# Nanobody design against an ArnR1-like winged helix-turn-helix domain

The target is an ArnR1-like winged helix-turn-helix domain-containing protein from Nitrososphaeria.

Target sequence: MNREPINEDINPIYLNVAITESILLACIKGSSFSEIEFHIPRIIPTSKAVLRKYMHHLINNSFISYNRIRKVYLIEANGWDLLYSIYSQRESLVSDYADLIIKVESNNYDLEYQDKRTGST

Starting nanobody, numbered sequentially along the chain: EVQLVESGGGLVQAGGSLRLSCAASGFTDPIVAMTWYRQAPGKEREWVAAITSGGRKFYADSVKGRFTISRDNSKNTVYLQMNSLKPEDTAVYYCNVITEDPSGIYYRYWGQGTQVTVSS

Folding the sequences together gives this model.
Amino acid sequence: MNREPINEDINPIYLNVAITESILLACIKGSSFSEIEFHIPRIIPTSKAVLRKYMHHLINNSFISYNRIRKVYLIEANGWDLLYSIYSQRESLVSDYADLIIKVESNNYDLEYQDKRTGST
Amino acid sequence: EVQLVESGGGLVQAGGSLRLSCAASGFTDPIVAMTWYRQAPGKEREWVAAITSGGRKFYADSVKGRFTISRDNSKNTVYLQMNSLKPEDTAVYYCNVITEDPSGIYYRYWGQGTQVTVSS
């Protein structure tokens, strides 16, 4: 008997490297969502809806947090690790970071190469 | 002209201490973070500790409780106090600075590195 487990809450999340890096950098000094949605679309093609989705995933996986007193999003230690991993891959001679995607699962991440014609969210 | 000058490296016995300094000068854009990295022979450069312009401090798990990052804002100087040193801490230690320009573009700057050698 061959049954596939139903695993609705464990599916990995795939994030664009450039959008993720820009959010993490803005969260170093601390940024409100209004500041993020104003500044990031001016330098990277994206929308408010996409940014809200990214903020949700980054918080849920502990890369950033929200500070209620300062009313800003702040980078966390896992976010520093991710930020450096993105930078380290950009310095690699193997490929352009545009070929990379961030796979996120249960507070962990992995940087994966994908086909340039394969879309990601 | 932008300069990052690390100092304080050297040879020390296991269990000993060292204090690294990195003096930053010539920066015209605001510094948002100052960070220490290290690279051991044959290994990739790894993050060690960071301090933000707002004063928040972060440490890699491997150095928590042994290393302390601090900053003198008046001198744009970051320090790394390294206590209870282990042979595994042997590496070239690099200072890194992140800035933000008026357009919201972030730049990284690296120092030349300072050697830390911990003998058993």

Every structure and every effect on binding here is a computer prediction, with nothing measured.

## The CDR2 and CDR3 loops

Problem: What do Gly54→Asp in CDR2 and Tyr106→Val in CDR3 do to the starting design?

Solution: Predicted affinity increases, and both mutations are kept. Gly54 had no stable partner, whereas Asp54 forms a salt bridge with target Arg70. Val106 lies against target Leu25, as tyrosine did. The new charge pair may help, although the binder's Arg56 loses its bridge to target Glu76 and neither mutation is tested alone.

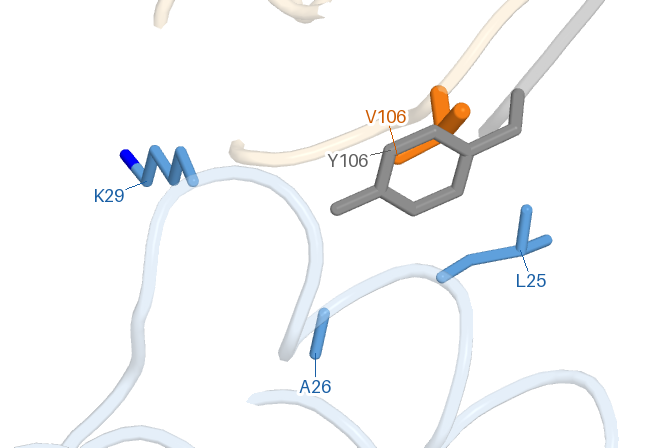
Tyr106→Val near target Leu25, Ala26 and Lys29, with the old side chain gray, the new one orange and target residues blue. These views use one predicted model apiece and draw its polar contacts as dashes; the text goes by what most predictions agree on, which may be fewer bonds.

Problem: What happens with Phe58→Asn in CDR2?

Solution: This mutant is more likely to bind, by the model, and becomes the best design so far. Asparagine keeps phenylalanine's contacts with target Glu76, Ala77 and Trp80 and adds a hydrogen bond to Trp80. A compact polar group probably suits this partly polar patch.

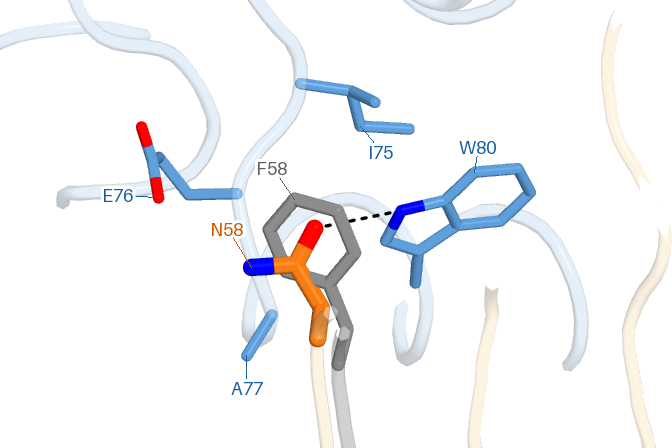
Phe58→Asn beside target Glu76, Ala77 and Trp80.

Problem: How does Arg56→Leu in CDR2 fare alongside Arg108→Thr in CDR3?

Solution: Predicted affinity decreases sharply, and the model cannot place the binder reliably. Arg56 rested on target Leu74 and hydrogen-bonded to the Ile75 backbone, a bond leucine's side chain cannot make. Arg108 paired with target Glu21. Either loss could matter, and both mutations are dropped.

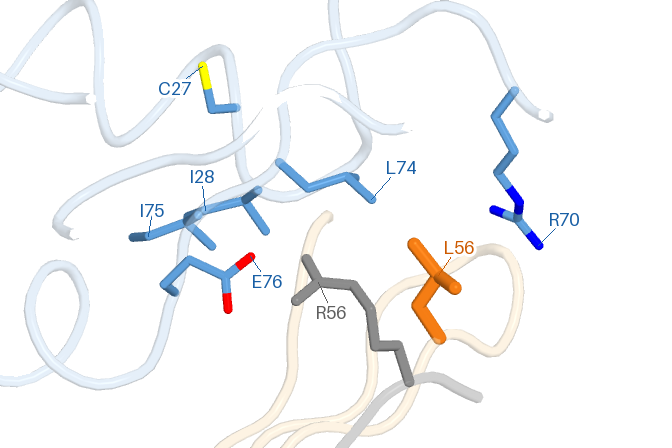
Arg56→Leu near target Leu74, Ile75 and Glu76.

Problem: What does Asn96→Ser, at the base of CDR3, change?

Solution: The model finds binding less likely, so Asn96 stays. Asparagine both touches and hydrogen-bonds to target Tyr84, while serine makes no lasting contact, probably because it is too short.

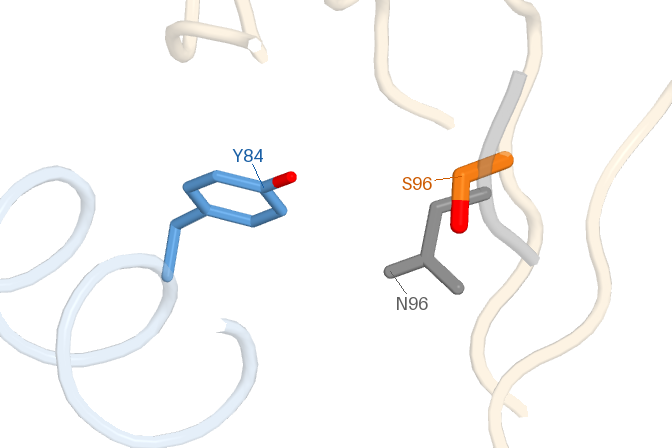
Asn96→Ser beside target Tyr84.

Problem: What follows from Asn58→Lys with Arg108→Tyr?

Solution: Predicted affinity decreases, and neither is kept. Lys58 gains a salt bridge to target Glu76 but gives up asparagine's packing and its hydrogen bond to Trp80. Tyr108 trades the bridge to target Glu21 for contact with Leu25 and Tyr87. Losing the Trp80 contacts may outweigh the gains.

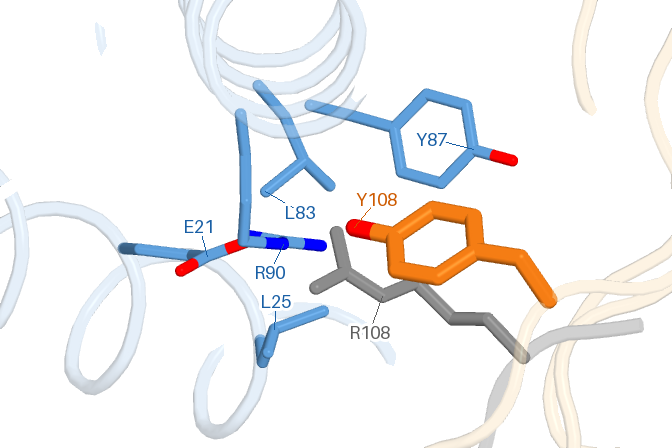
Arg108→Tyr among target Glu21, Leu25, Leu83, Tyr87 and Arg90.

## Positions facing the target's helices

Problem: How do Val32→Tyr and Thr35→Ser, both in CDR1, affect the design?

Solution: Binding becomes far less likely, by the model, and both are discarded. Tyr32 keeps valine's contact with target Ile28 and adds Lys29. Thr35 lay against target Trp80 and hydrogen-bonded to Tyr84, but serine only grazes Trp80. The binder's Asn96 also loses its bond to Tyr84. A loosened grip on these two rings is a plausible cause.

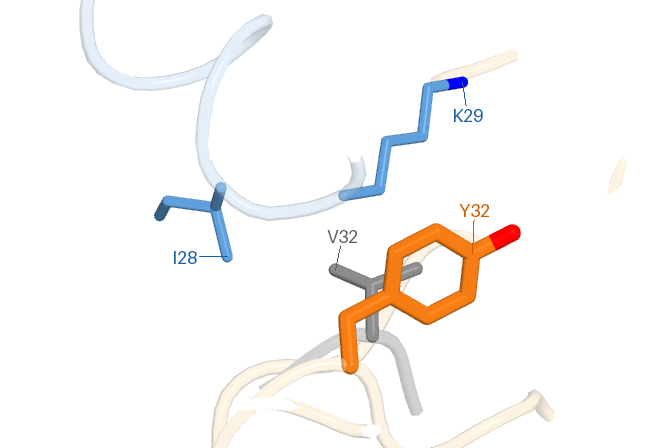
Val32→Tyr next to target Ile28 and Lys29.

Problem: What about Asn96→Asp together with Arg108→Ser?

Solution: Predicted affinity is essentially unchanged, so the best design so far stands. Aspartate, with asparagine's reach, preserves the hydrogen bond to target Tyr84. Ser108 has no stable contact, shedding both arginine's attraction to target Glu21 and its repulsion from Arg90, which may roughly cancel.

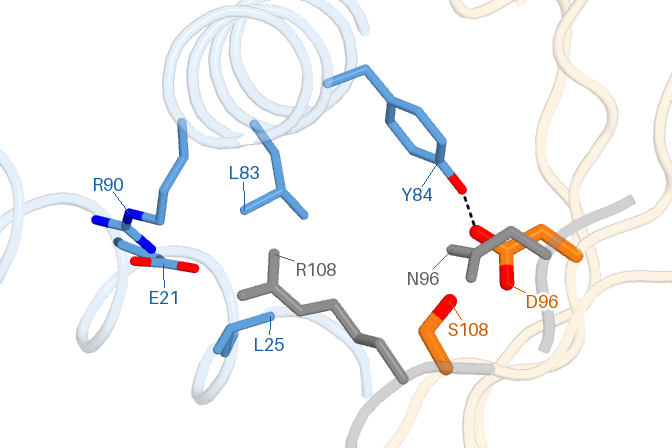
Arg108→Ser and Asn96→Asp near target Glu21, Tyr84 and Arg90.

Problem: What results from Ala50→Phe in CDR2 combined with Arg108→Tyr?

Solution: The pair greatly lowers predicted affinity, leaves no dependable model of the complex, and is dropped. Tyr108 still allowed a modelled complex earlier, so suspicion falls on Phe50. Alanine sits directly against target Trp80, where another ring may not fit.

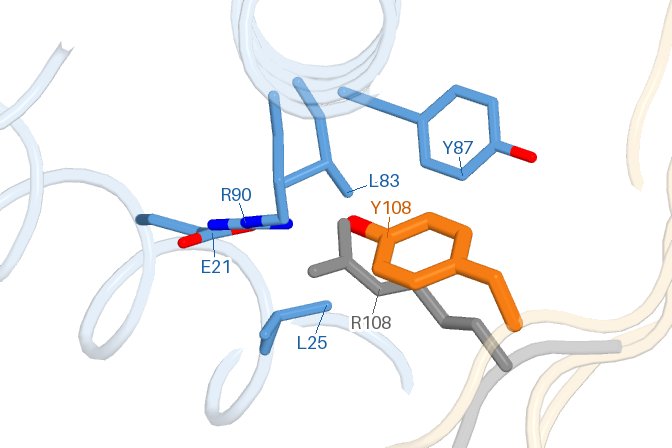
Arg108→Tyr near target Leu25, Leu83 and Tyr87.

Problem: What does Asn58→Arg do by itself?

Solution: This mutant is much less likely to bind, by the model, which finds no convincing placement. Target Glu76 offers an opposite charge, yet a long side chain seems a poor substitute for asparagine's fit against target Ala77 and Trp80, as lysine also suggested. Asn58 remains.

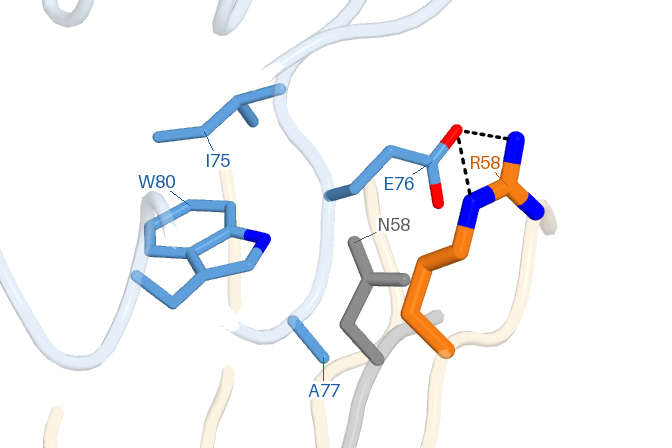
Asn58→Arg beside target Glu76, Ala77 and Trp80.

Problem: How does Val32→Ile perform with Arg108→Trp?

Solution: Predicted affinity increases, making this the best design so far. Ile32 touches target Ile28, as valine did. Trp108 gives up the bridge to target Glu21, removes the positive charge near Arg90, and nestles against Leu83, Tyr84 and Tyr87. A broad ring plausibly suits that hydrophobic patch, though the two mutations' contributions cannot be separated.

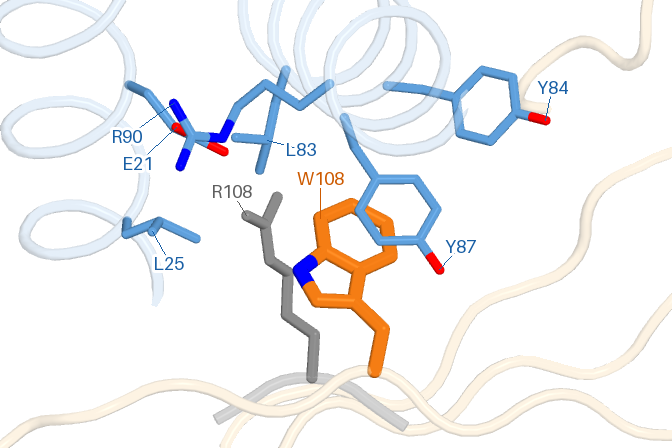
Arg108→Trp against target Leu83, Tyr84 and Tyr87.

Problem: What is the effect of Ala33→Leu in CDR1?

Solution: A large drop in predicted affinity follows, with no trustworthy binding position, so Ala33 stays. Its methyl group meets target Trp80, apparently leaving too little room for leucine.

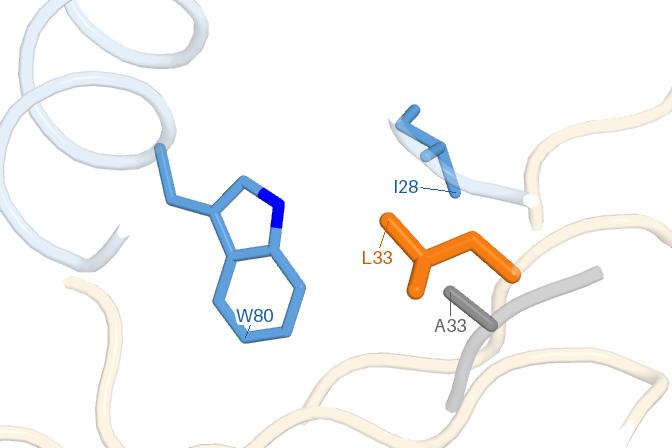
Ala33→Leu near target Ile28 and Trp80.

## The rim and centre of the interface

Problem: What does Val106→Ile do?

Solution: Predicted affinity barely moves, and valine is retained. Both side chains rest on target Leu25, so the extra carbon seems to add little.

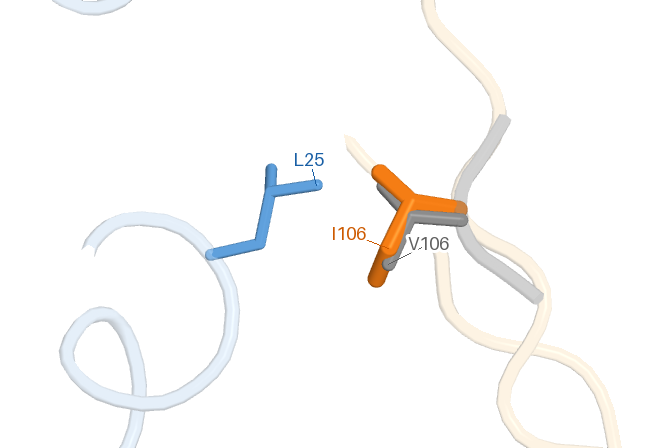
Val106→Ile beside target Leu25.

Problem: What comes of Ala33→Ile with Asp54→Glu?

Solution: The model rates binding far less likely and cannot settle on a complex, so neither is adopted. Glutamate keeps the charge that paired Asp54 with target Arg70. Isoleucine, like leucine, adds bulk facing target Trp80, making it the likelier cause.

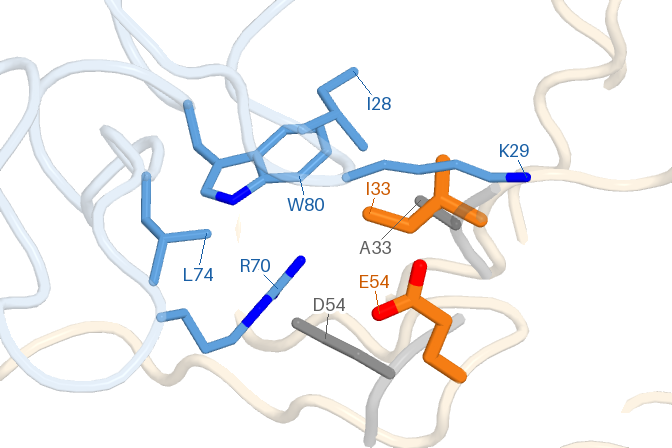
Ala33→Ile and Asp54→Glu near target Trp80 and Arg70.

Problem: How do Ile98→Val and Val106→Asn, both in CDR3, fare?

Solution: Binding is about as likely as before, by the model, and the pair is not kept. Ile98 contacted target Ile28 and Trp80, whereas valine just brushes Ile28. Asn106 still meets target Leu25. The contacts do not explain why the lost packing costs so little.

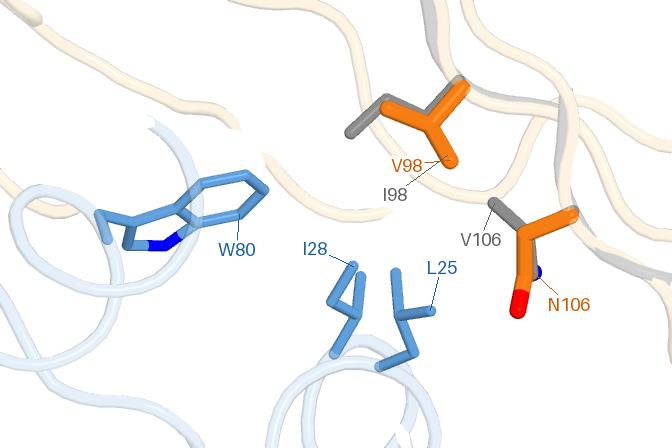
Ile98→Val and Val106→Asn near target Leu25, Ile28 and Trp80.

Problem: What happens with Ile105→Thr in CDR3 plus Trp108→Asn?

Solution: Predicted affinity holds level, and the best design so far is unchanged. Neither side chain at 105 steadily engages the target. Asn108 loses target Leu83 and Tyr84 but still touches Tyr87 and hydrogen-bonds to it. Meanwhile the binder's Arg45 gains a salt bridge to target Glu91, so polar contacts may compensate for the missing ring.

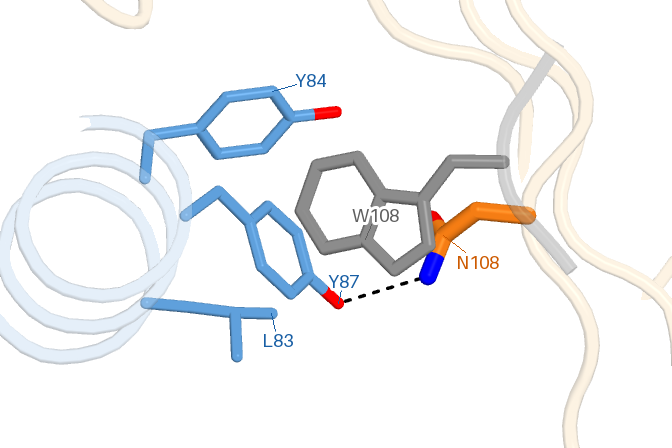
Trp108→Asn near target Leu83, Tyr84 and Tyr87.

Problem: What does Ala50→Leu do?

Solution: Predicted affinity decreases steeply, and alanine stays. Leucine still touches target Trp80, but the binder's Thr35 loses contact with that ring and Asn58 loses its hydrogen bond to it. The added bulk probably disturbs the fit, as suspected for phenylalanine.

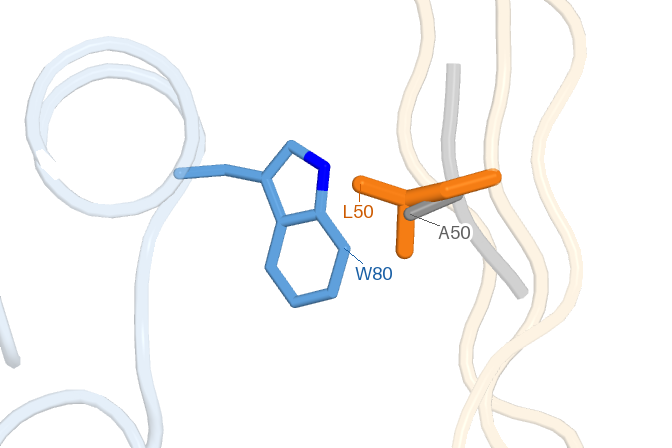
Ala50→Leu against target Trp80.

## What this target wants from a binder

The best design overall carries Val32→Ile, Gly54→Asp, Phe58→Asn, Tyr106→Val and Arg108→Trp. By the model it is far more likely to bind than the starting nanobody, and its interface is confidently predicted.

Final sequence: EVQLVESGGGLVQAGGSLRLSCAASGFTDPIIAMTWYRQAPGKEREWVAAITSDGRKNYADSVKGRFTISRDNSKNTVYLQMNSLKPEDTAVYYCNVITEDPSGIVYWYWGQGTQVTVSS

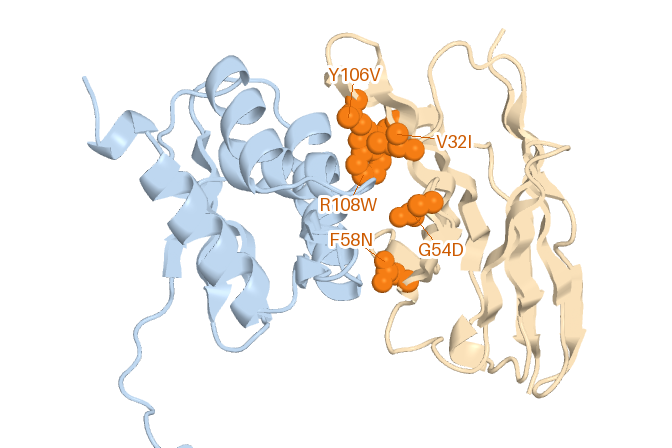
The whole final complex, with the target pale blue, the binder pale orange and side chains that differ from the start as orange spheres.

The predictions favor a close fit around target Trp80: small alanines at binder positions 33 and 50, a hydrogen-bonding asparagine at 58, and the original Thr35 and Trp47. Target Tyr84 and Tyr87 are covered by the binder's Tyr37, Arg45, Trp108 and Trp110, though a mutant with Asn108 does about as well. Position 96 appears to need the reach of asparagine or aspartate.

Around this core, the favored design sets aliphatic Ile32 against target Ile28 and pairs binder Asp54, Arg56 and Glu100 with target Arg70, Glu76 and Lys29, respectively. Position 106, beside target Leu25, is tolerant.

The predictions argue against bulk at binder positions 33 and 50, long positive side chains at 58, and serine at 96. They also suggest caution with Tyr32, Ser35 and Leu56, each seen only in a double mutant that fares much worse.